Designing a minibinder against a Thermococcus DUF835 protein

The target is a DUF835 domain-containing protein from Thermococcus, and the sequence used here may represent a single domain of it.

Target sequence: MRLSDLVYVKSGRILMTGSPRRIARIFLNEWAREGYKILAEGLPFVVDGEVFIGDPLKNPGFDAYLILNPLSRSREERERLYDWLEENRDKLILLYETKYVGDSITRYQIRNFIDYLLAYRRETLGAEVIRLYRIEGGRVVESREFIRRKGP

The binder is a miniprotein of 69 residues.

Starting sequence: MTQEEFDDLVTLTIKPKVVETPNGPTIHVKITRNVFPEESGGLSDKTAERFYKQFMRALKAVKKKHGLN

In silico complex, binder last:
């Protein structure tokens, strides 16, 4: 599975960790360009197109959703989010998380409520490292690493 | 066109408005750019941050005008 293929899925619950602002912006811009009606809890970056700002858990009827910082919520808030993720498993959902979580996703309950994990980090020399995981039934069934270096 | 020249020319128009729903208000934001380069380069990090601040100011203003959080 290539990163570009993930952008064009028609449904999927995608957790992005490590503050991947540029990558998340690309996804939302493409979804807006495709005509998806997007409801974002908030925006940590600008989207080029149309977006609605509001609480996804209270506002059904959108094609795509942006959830912010799912891992830093209280236990009760997380449980409500997990119920919502299960109810909406057929939608496009981007969960944007500032904390880095990669291989350790297996220790997080959210693994049972997402279909993909994109873990982003920047190395000290400026290289961007992306690990893309496909998750089925709470288990990582595929993973791939992409590295983008600056300069030759 | 150089990245620096593009960064100086590109602007955003940000049009937020409140849309009432059965579950309460939402904010519809329409964002457009005046210039698109023919070759892909995207926004520089500096310009993206400038636009983000512009967007957050516009969003804050519409929330304040309508008594929202």
């Amino acid at each position: 599975m290539r990163l570009s293929d993930l952008v064009y899925v028609k449904s999927g619950r995608i957790l992005m960790t490590g503050s991947p602002r540029r990558i998340a912006r690309i996804f939302l811009n493409e979804w807006a360009r495709e005509g998806y009606k997007i409801l974002a809890e908030g925006l940590p970056f600008v989207v080029d197109g149309e977006v609605f700002i509001g609480d996804p858990l209270k506002n059904p009827g959108f094609d795509a959703y942006l959830i912010l910082n799912p891992l830093s919520r209280s236990r009760e808030e997380r449980e409500r989010l997990y119920d919502w993720l299960e109810e909406n498993r057929d939608k496009l959902i981007l969960l944007y998380e500032t904390k880095y979580v990669g291989d350790s996703i297996t220790r997080y309950q959210i693994r049972n409520f997402i279909d993909y994990l994109l873990a982003y980090r920047r190395e000290t020399l400026g290289a961007e490292v992306i690990r893309l995981y496909r998750i089925e039934g709470g288990r990582v069934v595929e993973s791939r690493e992409f590295i983008r270096r600056k300069g030759p | 066109m150089t990245q620096e020249e593009f960064d100086d020319l590109v602007t955003l128009t940000i049009k937020p408005k409140v849309v009432e729903t059965p579950n309460g208000p939402t904010i519809h934001v329409k964002i457009t750019r005046n210039v698109f380069p023919e070759e892909s380069g995207g926004l520089s990090d500096k310009t993206a941050e400038r636009f983000y601040k512009q967007f957050m100011r516009a969003l804050k203003a519409v929330k304040k005008k309508h008594g929202l959080n």

The site on the target includes a strand running from Gly49 to Ile53 and, just before it, a largely hydrophobic loop made of Leu43, Pro44, Phe45, Val46, Val47 and Asp48. Nearby, a helix presents Arg21, Arg22, Arg25, Ile26, Asn29 and Arg33. All structures and binding effects described here are computed rather than measured, and they may be mistaken. Each variant is made from, and compared with, the best design up to that point, called the parent.

The first variant carries H28V, in the binder's second strand. The starting design cannot be placed on the target with confidence, so His28 has no contacts to describe. The variant comes out behind in the prediction. It also lacks a reliable placement, and although valine generally suits strands, there are no contacts to explain the result.

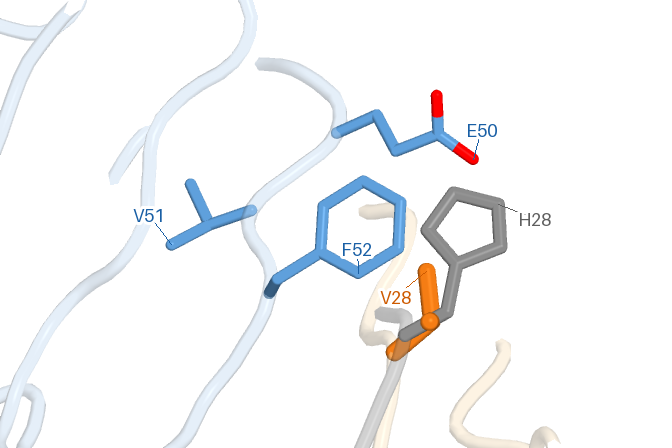
H28V is shown near target Glu50, Val51 and Phe52, with the old side chain in gray, the new one in orange and the target residues in blue. Throughout, dashed lines are the polar contacts of just the one model drawn; the description keeps to bonds found in a majority of the models.

F36K replaces an aromatic loop residue of the binder, whose partners are likewise unknown, with a positively charged one. Predicted binding is about the same. The binding mode remains uncertain, and the starting design is still the parent.

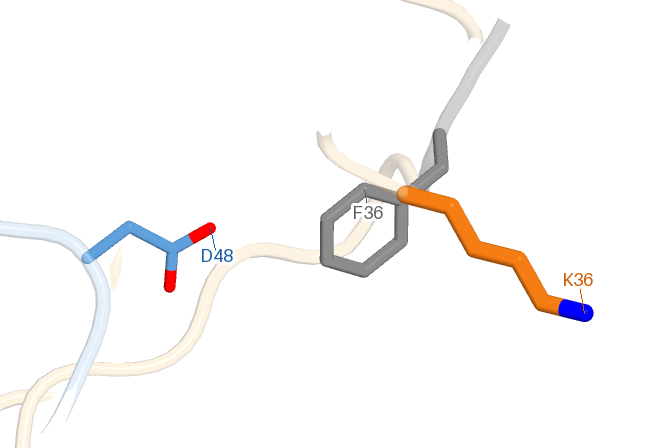
F36K is shown with target Asp48.

V19M/M56L changes the binder's first strand and second helix together, at positions that have no assignable contacts. This variant is expected to be a weaker binder. Its placement is unresolved too, and the loss cannot be traced to either mutation alone.

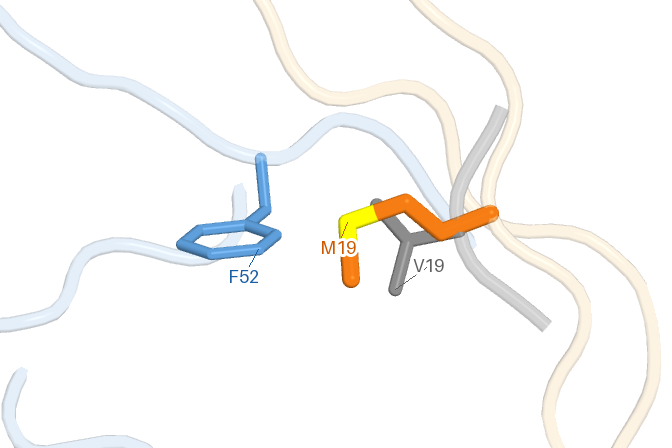
V19M is shown with target Phe52.

R33F exchanges a charged residue of the binder's second strand, again without defined partners, for an aromatic one. The variant comes out far ahead in the prediction and becomes the parent. The binder now has a well-defined position, with Phe33 resting against target Val46 and Asp48. A ring probably suits this mostly nonpolar loop better than a flexible, charged arginine does, despite the acidic residue at the loop's end.

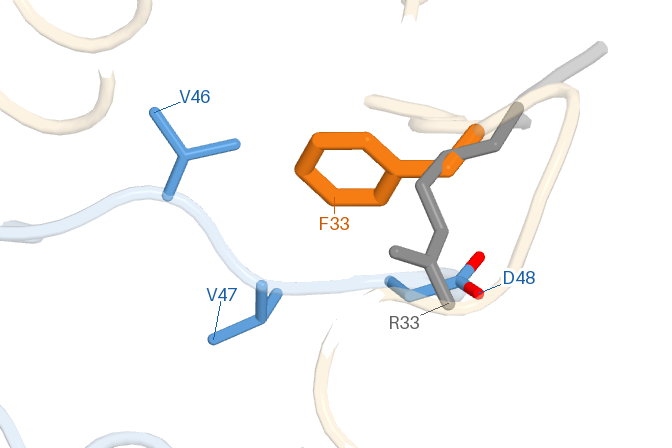
R33F is shown with target Val46, Val47 and Asp48.

I31F lies two positions away on the same strand. Binder Ile31 contacts target Val46 and Val47 and shares a backbone hydrogen bond with Gly49. A much stronger binder is expected, and the mutation is carried forward. Phe31 keeps those interactions and also reaches target Leu43. Elsewhere, binder Val29 and Phe55 meet target Ile53, and binder Phe51 meets Val46, while binder Phe33 leaves Val46 and Phe36 leaves target Asn29 and Asp48. The larger side chain appears to fill the space beside the hydrophobic loop and help the binder's second helix settle against the target.

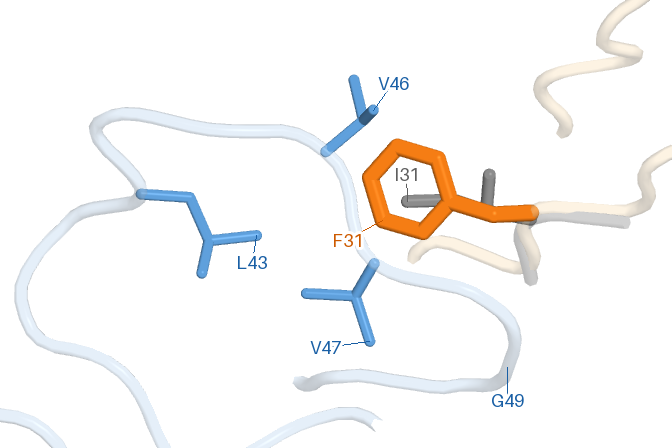
I31F is shown with target Leu43, Val46, Val47 and Gly49.

V29W/Y52W introduces two tryptophans. In the binder's second strand, Val29 pairs its backbone with target Val51 and touches Ile53, while Tyr52 in the second helix lies against target Pro44 and Phe45. In the prediction, this variant falls far behind the parent. It can no longer be placed reliably on the target. The added bulk may overcrowd a closely fitted surface, although either mutation or both could be responsible.

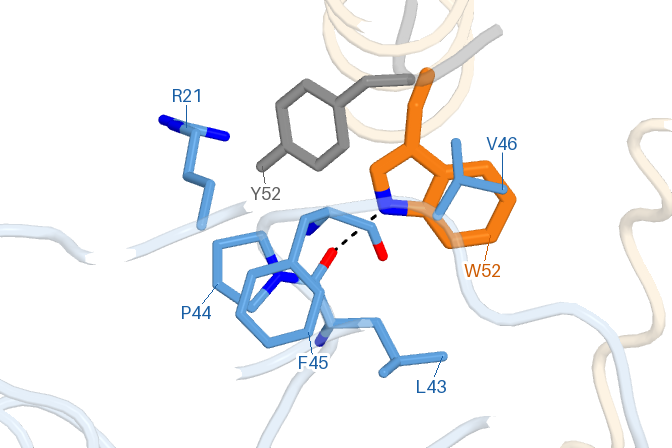
Y52W is shown with target Arg21, Leu43, Pro44, Phe45 and Val46.

K30D reverses a charge on the second strand, where binder Lys30 lies alongside target Glu50. The variant is expected to bind much more weakly. The binder shifts, and Asp30 only grazes target Gly49 and Glu50. Repulsion between the two carboxylates is a likely cause, and aspartate is also poorly suited to strands.

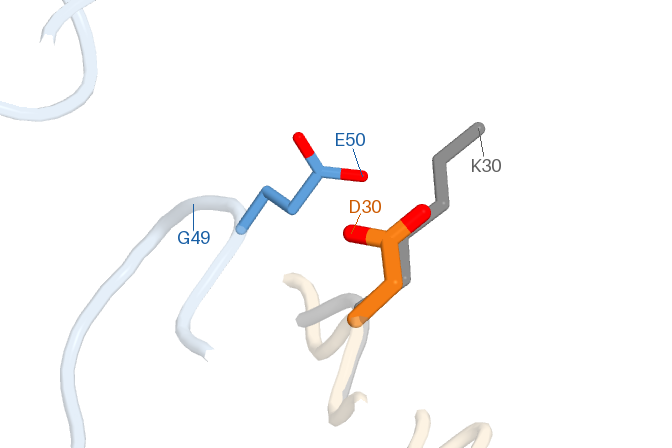
K30D is shown with target Gly49 and Glu50.

T26I/G41D alters both the second strand and the loop after it. Binder Thr26 makes only marginal contact with target Phe52, Ile53, Gly54 and Asn59, and Gly41 has no consistent partner. The pair comes out ahead in the prediction, and both mutations pass into the parent. Binder Ile26 sits against target Phe52 and Gly54. Binder Asp41 reaches the target helix, where it touches Ile26, hydrogen bonds to Asn29 and forms a salt bridge with Arg33. Its neighbor Ser40 gains hydrogen bonds to target Arg25 and Asp48. The gain could reflect better nonpolar packing, the new polar network or both.

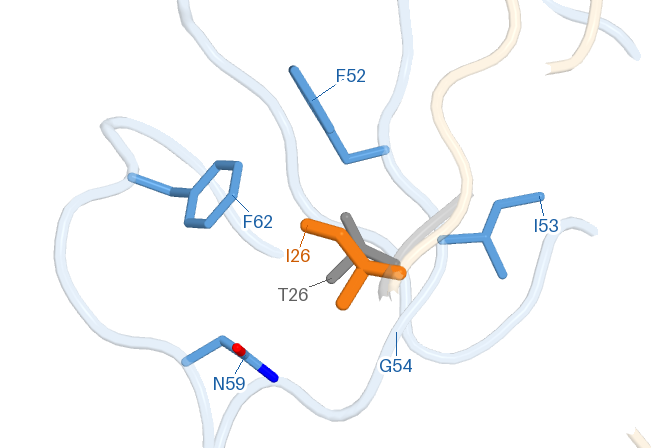
T26I is shown with target Phe52, Ile53, Gly54, Asn59 and Phe62.

A48L enlarges a residue of the binder's second helix that just brushes target Arg25. The variant comes out about level in the prediction and is not retained. Leu48 makes fuller contact with Arg25, and the binder's loop gains hydrogen bonds to target Arg22 and Arg25. However, binder Asp41 loses its packing against target Ile26, as does binder Leu43 against Arg25, so gains and losses may cancel.

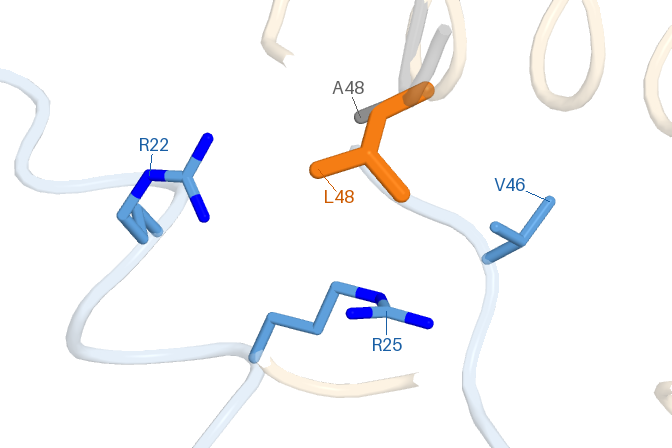
A48L is shown with target Arg22, Arg25 and Val46.

F36S puts a small polar residue in the binder's loop, where Phe36 has no lasting contact with the target in this parent. Expected binding hardly changes, and the parent is kept. Ser36 finds no steady partner either, and binder Leu43 loses contact with target Arg25. The ring seems to contribute little to this interface.

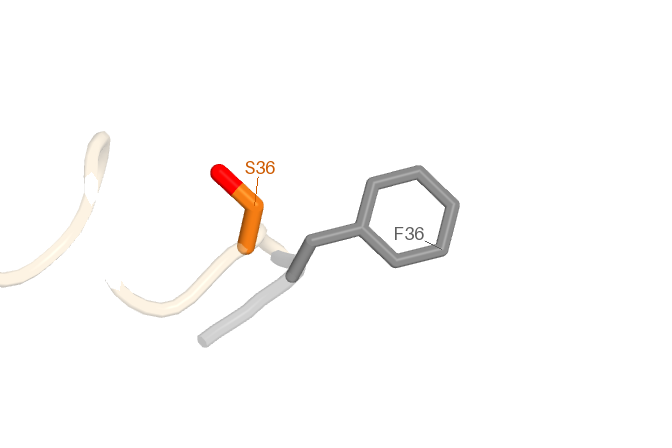
F36S is shown, with no target residue close enough to be drawn.

E38D shortens an acidic side chain in the same loop, where binder Glu38 rests against target Arg33. The prediction puts it neither ahead nor behind, so glutamate stays. Asp38 scarcely reaches the arginine, which suggests that close packing matters little here, at least while the negative charge is preserved.

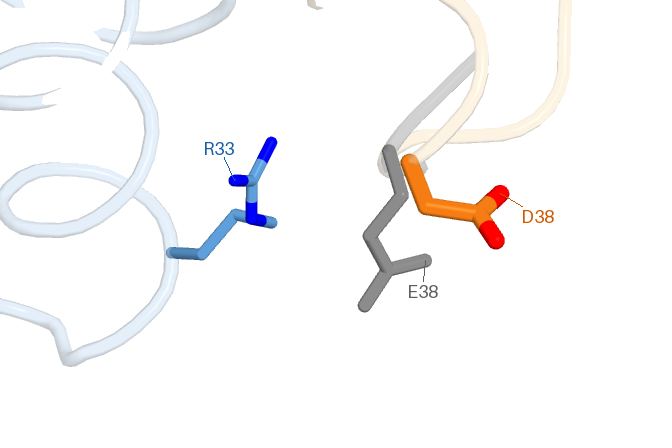
E38D is shown with target Arg33.

I27M changes a residue of the binder's second strand whose backbone hydrogen bonds to that of target Ile53. The variant is expected to be a weaker binder. Met27 keeps the bond, but farther away binder Ser40 loses its interactions with target Asp48, and binder Asp41 its hydrogen bond to target Asn29. Isoleucine, which branches close to the backbone, may hold the strand in shape better than methionine, though the local contacts do not explain the loss.

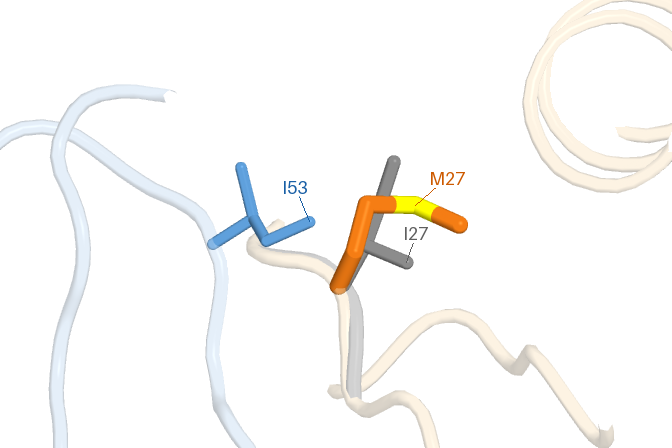
I27M is shown with target Ile53.

F33A/D45Y removes a ring from the second strand and adds one to the second helix. Binder Phe33 lies against target Asp48, whereas Asp45 makes glancing contact with target Arg22, Arg122 and Lys150. This combination comes out behind in the prediction. Ala33 hardly reaches Asp48 and Tyr45 only skims target Arg21, although the backbone of binder Asp41 gains a hydrogen bond to target Arg25. Lost packing at binder position 33 is a plausible cause, but the two mutations are not separated.

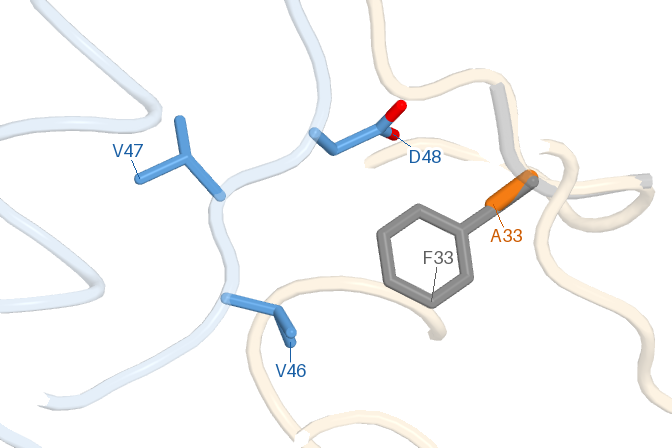
F33A is shown with target Val46, Val47 and Asp48.

F55K places a lysine in the second helix, where binder Phe55 contacts target Leu43, Val46 and Ile53. Weaker binding is predicted. Lys55 still touches Leu43 and Val46 and adds a hydrogen bond to the backbone of target Leu43, but it loses Ile53. The binder's loop also gives up its hydrogen bonds to target Asp48 and Asn29. The new bond probably cannot repay the cost of bringing a charge into a hydrophobic patch.

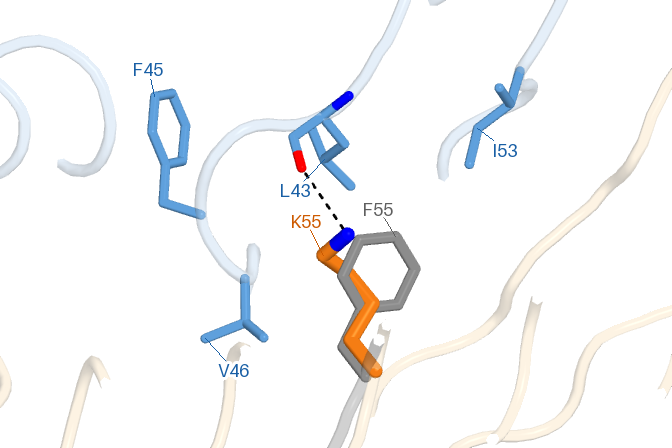
F55K is shown with target Leu43, Phe45, Val46 and Ile53.

F31I restores the starting residue where binder Phe31 spans target Leu43, Val46 and Val47. The variant ends up behind its parent in the prediction. Ile31 retains Val46, Val47 and the backbone bond to Gly49 but falls short of target Leu43, and binder Leu12 and Phe51 both lose Val46. This agrees with the earlier exchange in the opposite direction and suggests that the ring organizes the packing around it.

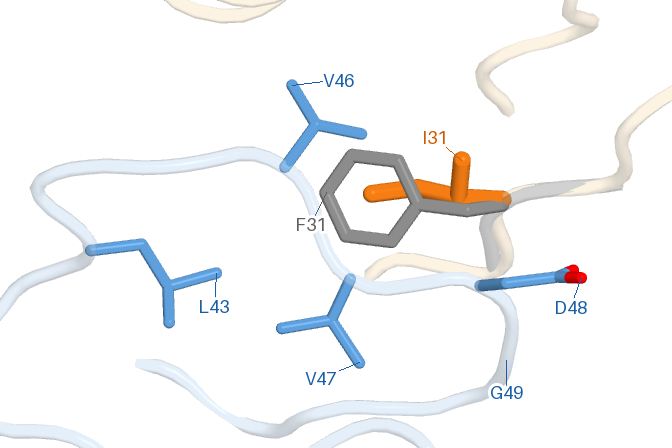
F31I is shown with target Leu43, Val46, Val47, Asp48 and Gly49.

L12E brings an acidic residue into the first strand, where binder Leu12 touches target Val46. The result is expected to be a far weaker binder. Glu12 has no stable contact with the target, binder Phe31 loses target Leu43 and Val47, and binder Ile26 loses target Gly54. New contacts made by binder Val29, Phe33 and Asp41 do not compensate. Leu12 probably supports the nonpolar cluster around Val46, where a carboxylate would be costly to bury.

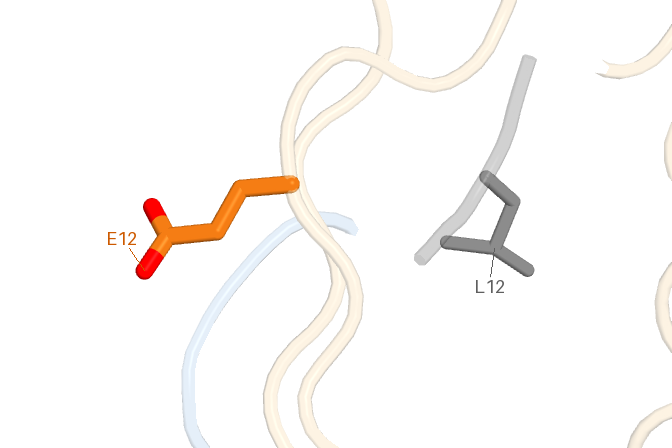
L12E is shown with the old binder laid onto the new pose, and no target residue is close enough to be drawn.

F36S/D41Q combines two mutations in the binder's loop. Phe36 has no regular partner, while Asp41 engages target Ile26, Asn29 and Arg33. The variant is expected to bind about as well as the parent and is not carried forward. Ser36 lightly brushes target Asp48. Gln41 still touches target Ile26 and makes a backbone hydrogen bond to Arg25, but the salt bridge and the bond to Asn29 disappear. Binder Ser40 and Leu43 also lose contacts, while binder Tyr52 gains a hydrogen bond to the backbone of target Leu43. Since F36S alone changes little, the salt bridge appears dispensable.

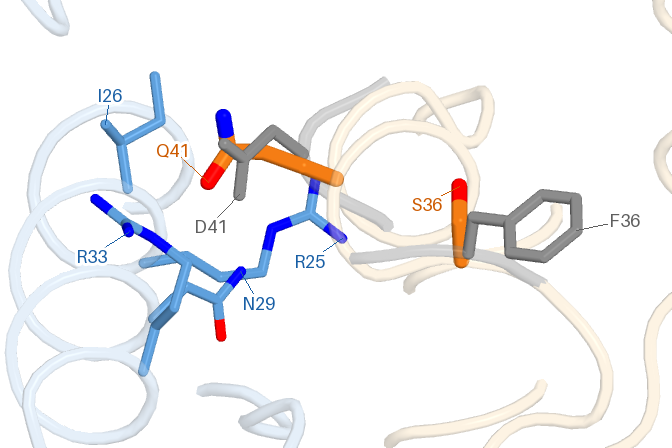
D41Q and F36S are shown with target Arg25, Ile26, Asn29 and Arg33.

N23Q lengthens a side chain in the loop between the binder's strands, where Asn23 touches target Lys58 and hydrogen bonds to its backbone. The prediction is essentially unchanged, and the parent stands. Gln23 makes only faint contact with target Lys58 and Asn59, so the lost hydrogen bond seems to be worth little, perhaps because water can replace it.

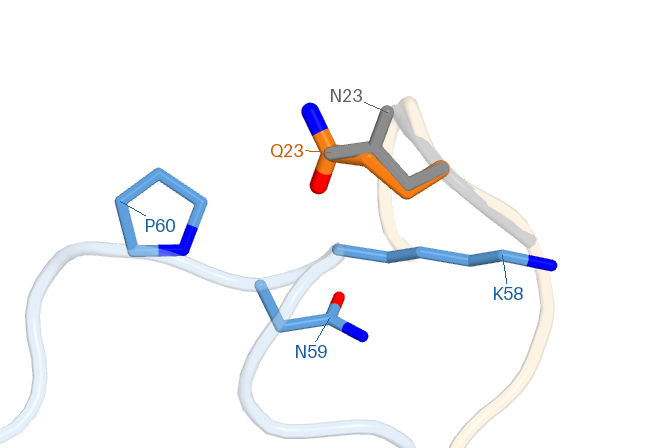
N23Q is shown with target Lys58, Asn59 and Pro60.

The best design of the series is T26I/I31F/R33F/G41D. It comes out far ahead of the starting design in the prediction, and its interface is modelled with confidence.

Final sequence: MTQEEFDDLVTLTIKPKVVETPNGPIIHVKFTFNVFPEESDGLSDKTAERFYKQFMRALKAVKKKHGLN

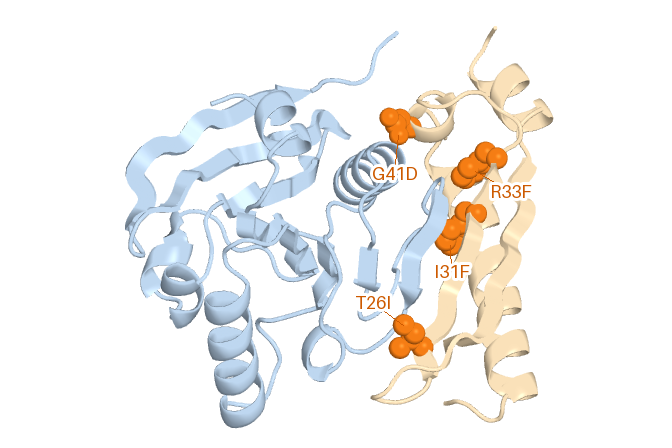
The whole final complex is shown with the target in pale blue, the binder in pale orange and the side chains that differ from the start as orange spheres.

For this target, the predictions favor a binder strand that pairs with the target's own, with the backbones of binder positions 27, 29 and 31 bonded to target Ile53, Val51 and Gly49. Along that strand they prefer isoleucine to methionine at position 27, and strongly prefer lysine to aspartate at position 30, opposite target Glu50. They also favor a nonpolar cover for target Leu43, Val46, Val47 and Ile53, built from binder Leu12, Phe31 and Phe55, with Phe33 beside it against target Asp48. Charges at binder positions 12 and 55, a smaller residue at 31, and tryptophans at 29 and 52 together are all disfavored.

Binder Ile26 and Asp41 are favored as a pair, although position 41 does not appear to need its charge. The mutations tried at binder positions 23, 36, 38 and 48 leave predicted binding about where it was. These positions offer the most room for variation, provided that the strand pairing and the hydrophobic cluster are preserved.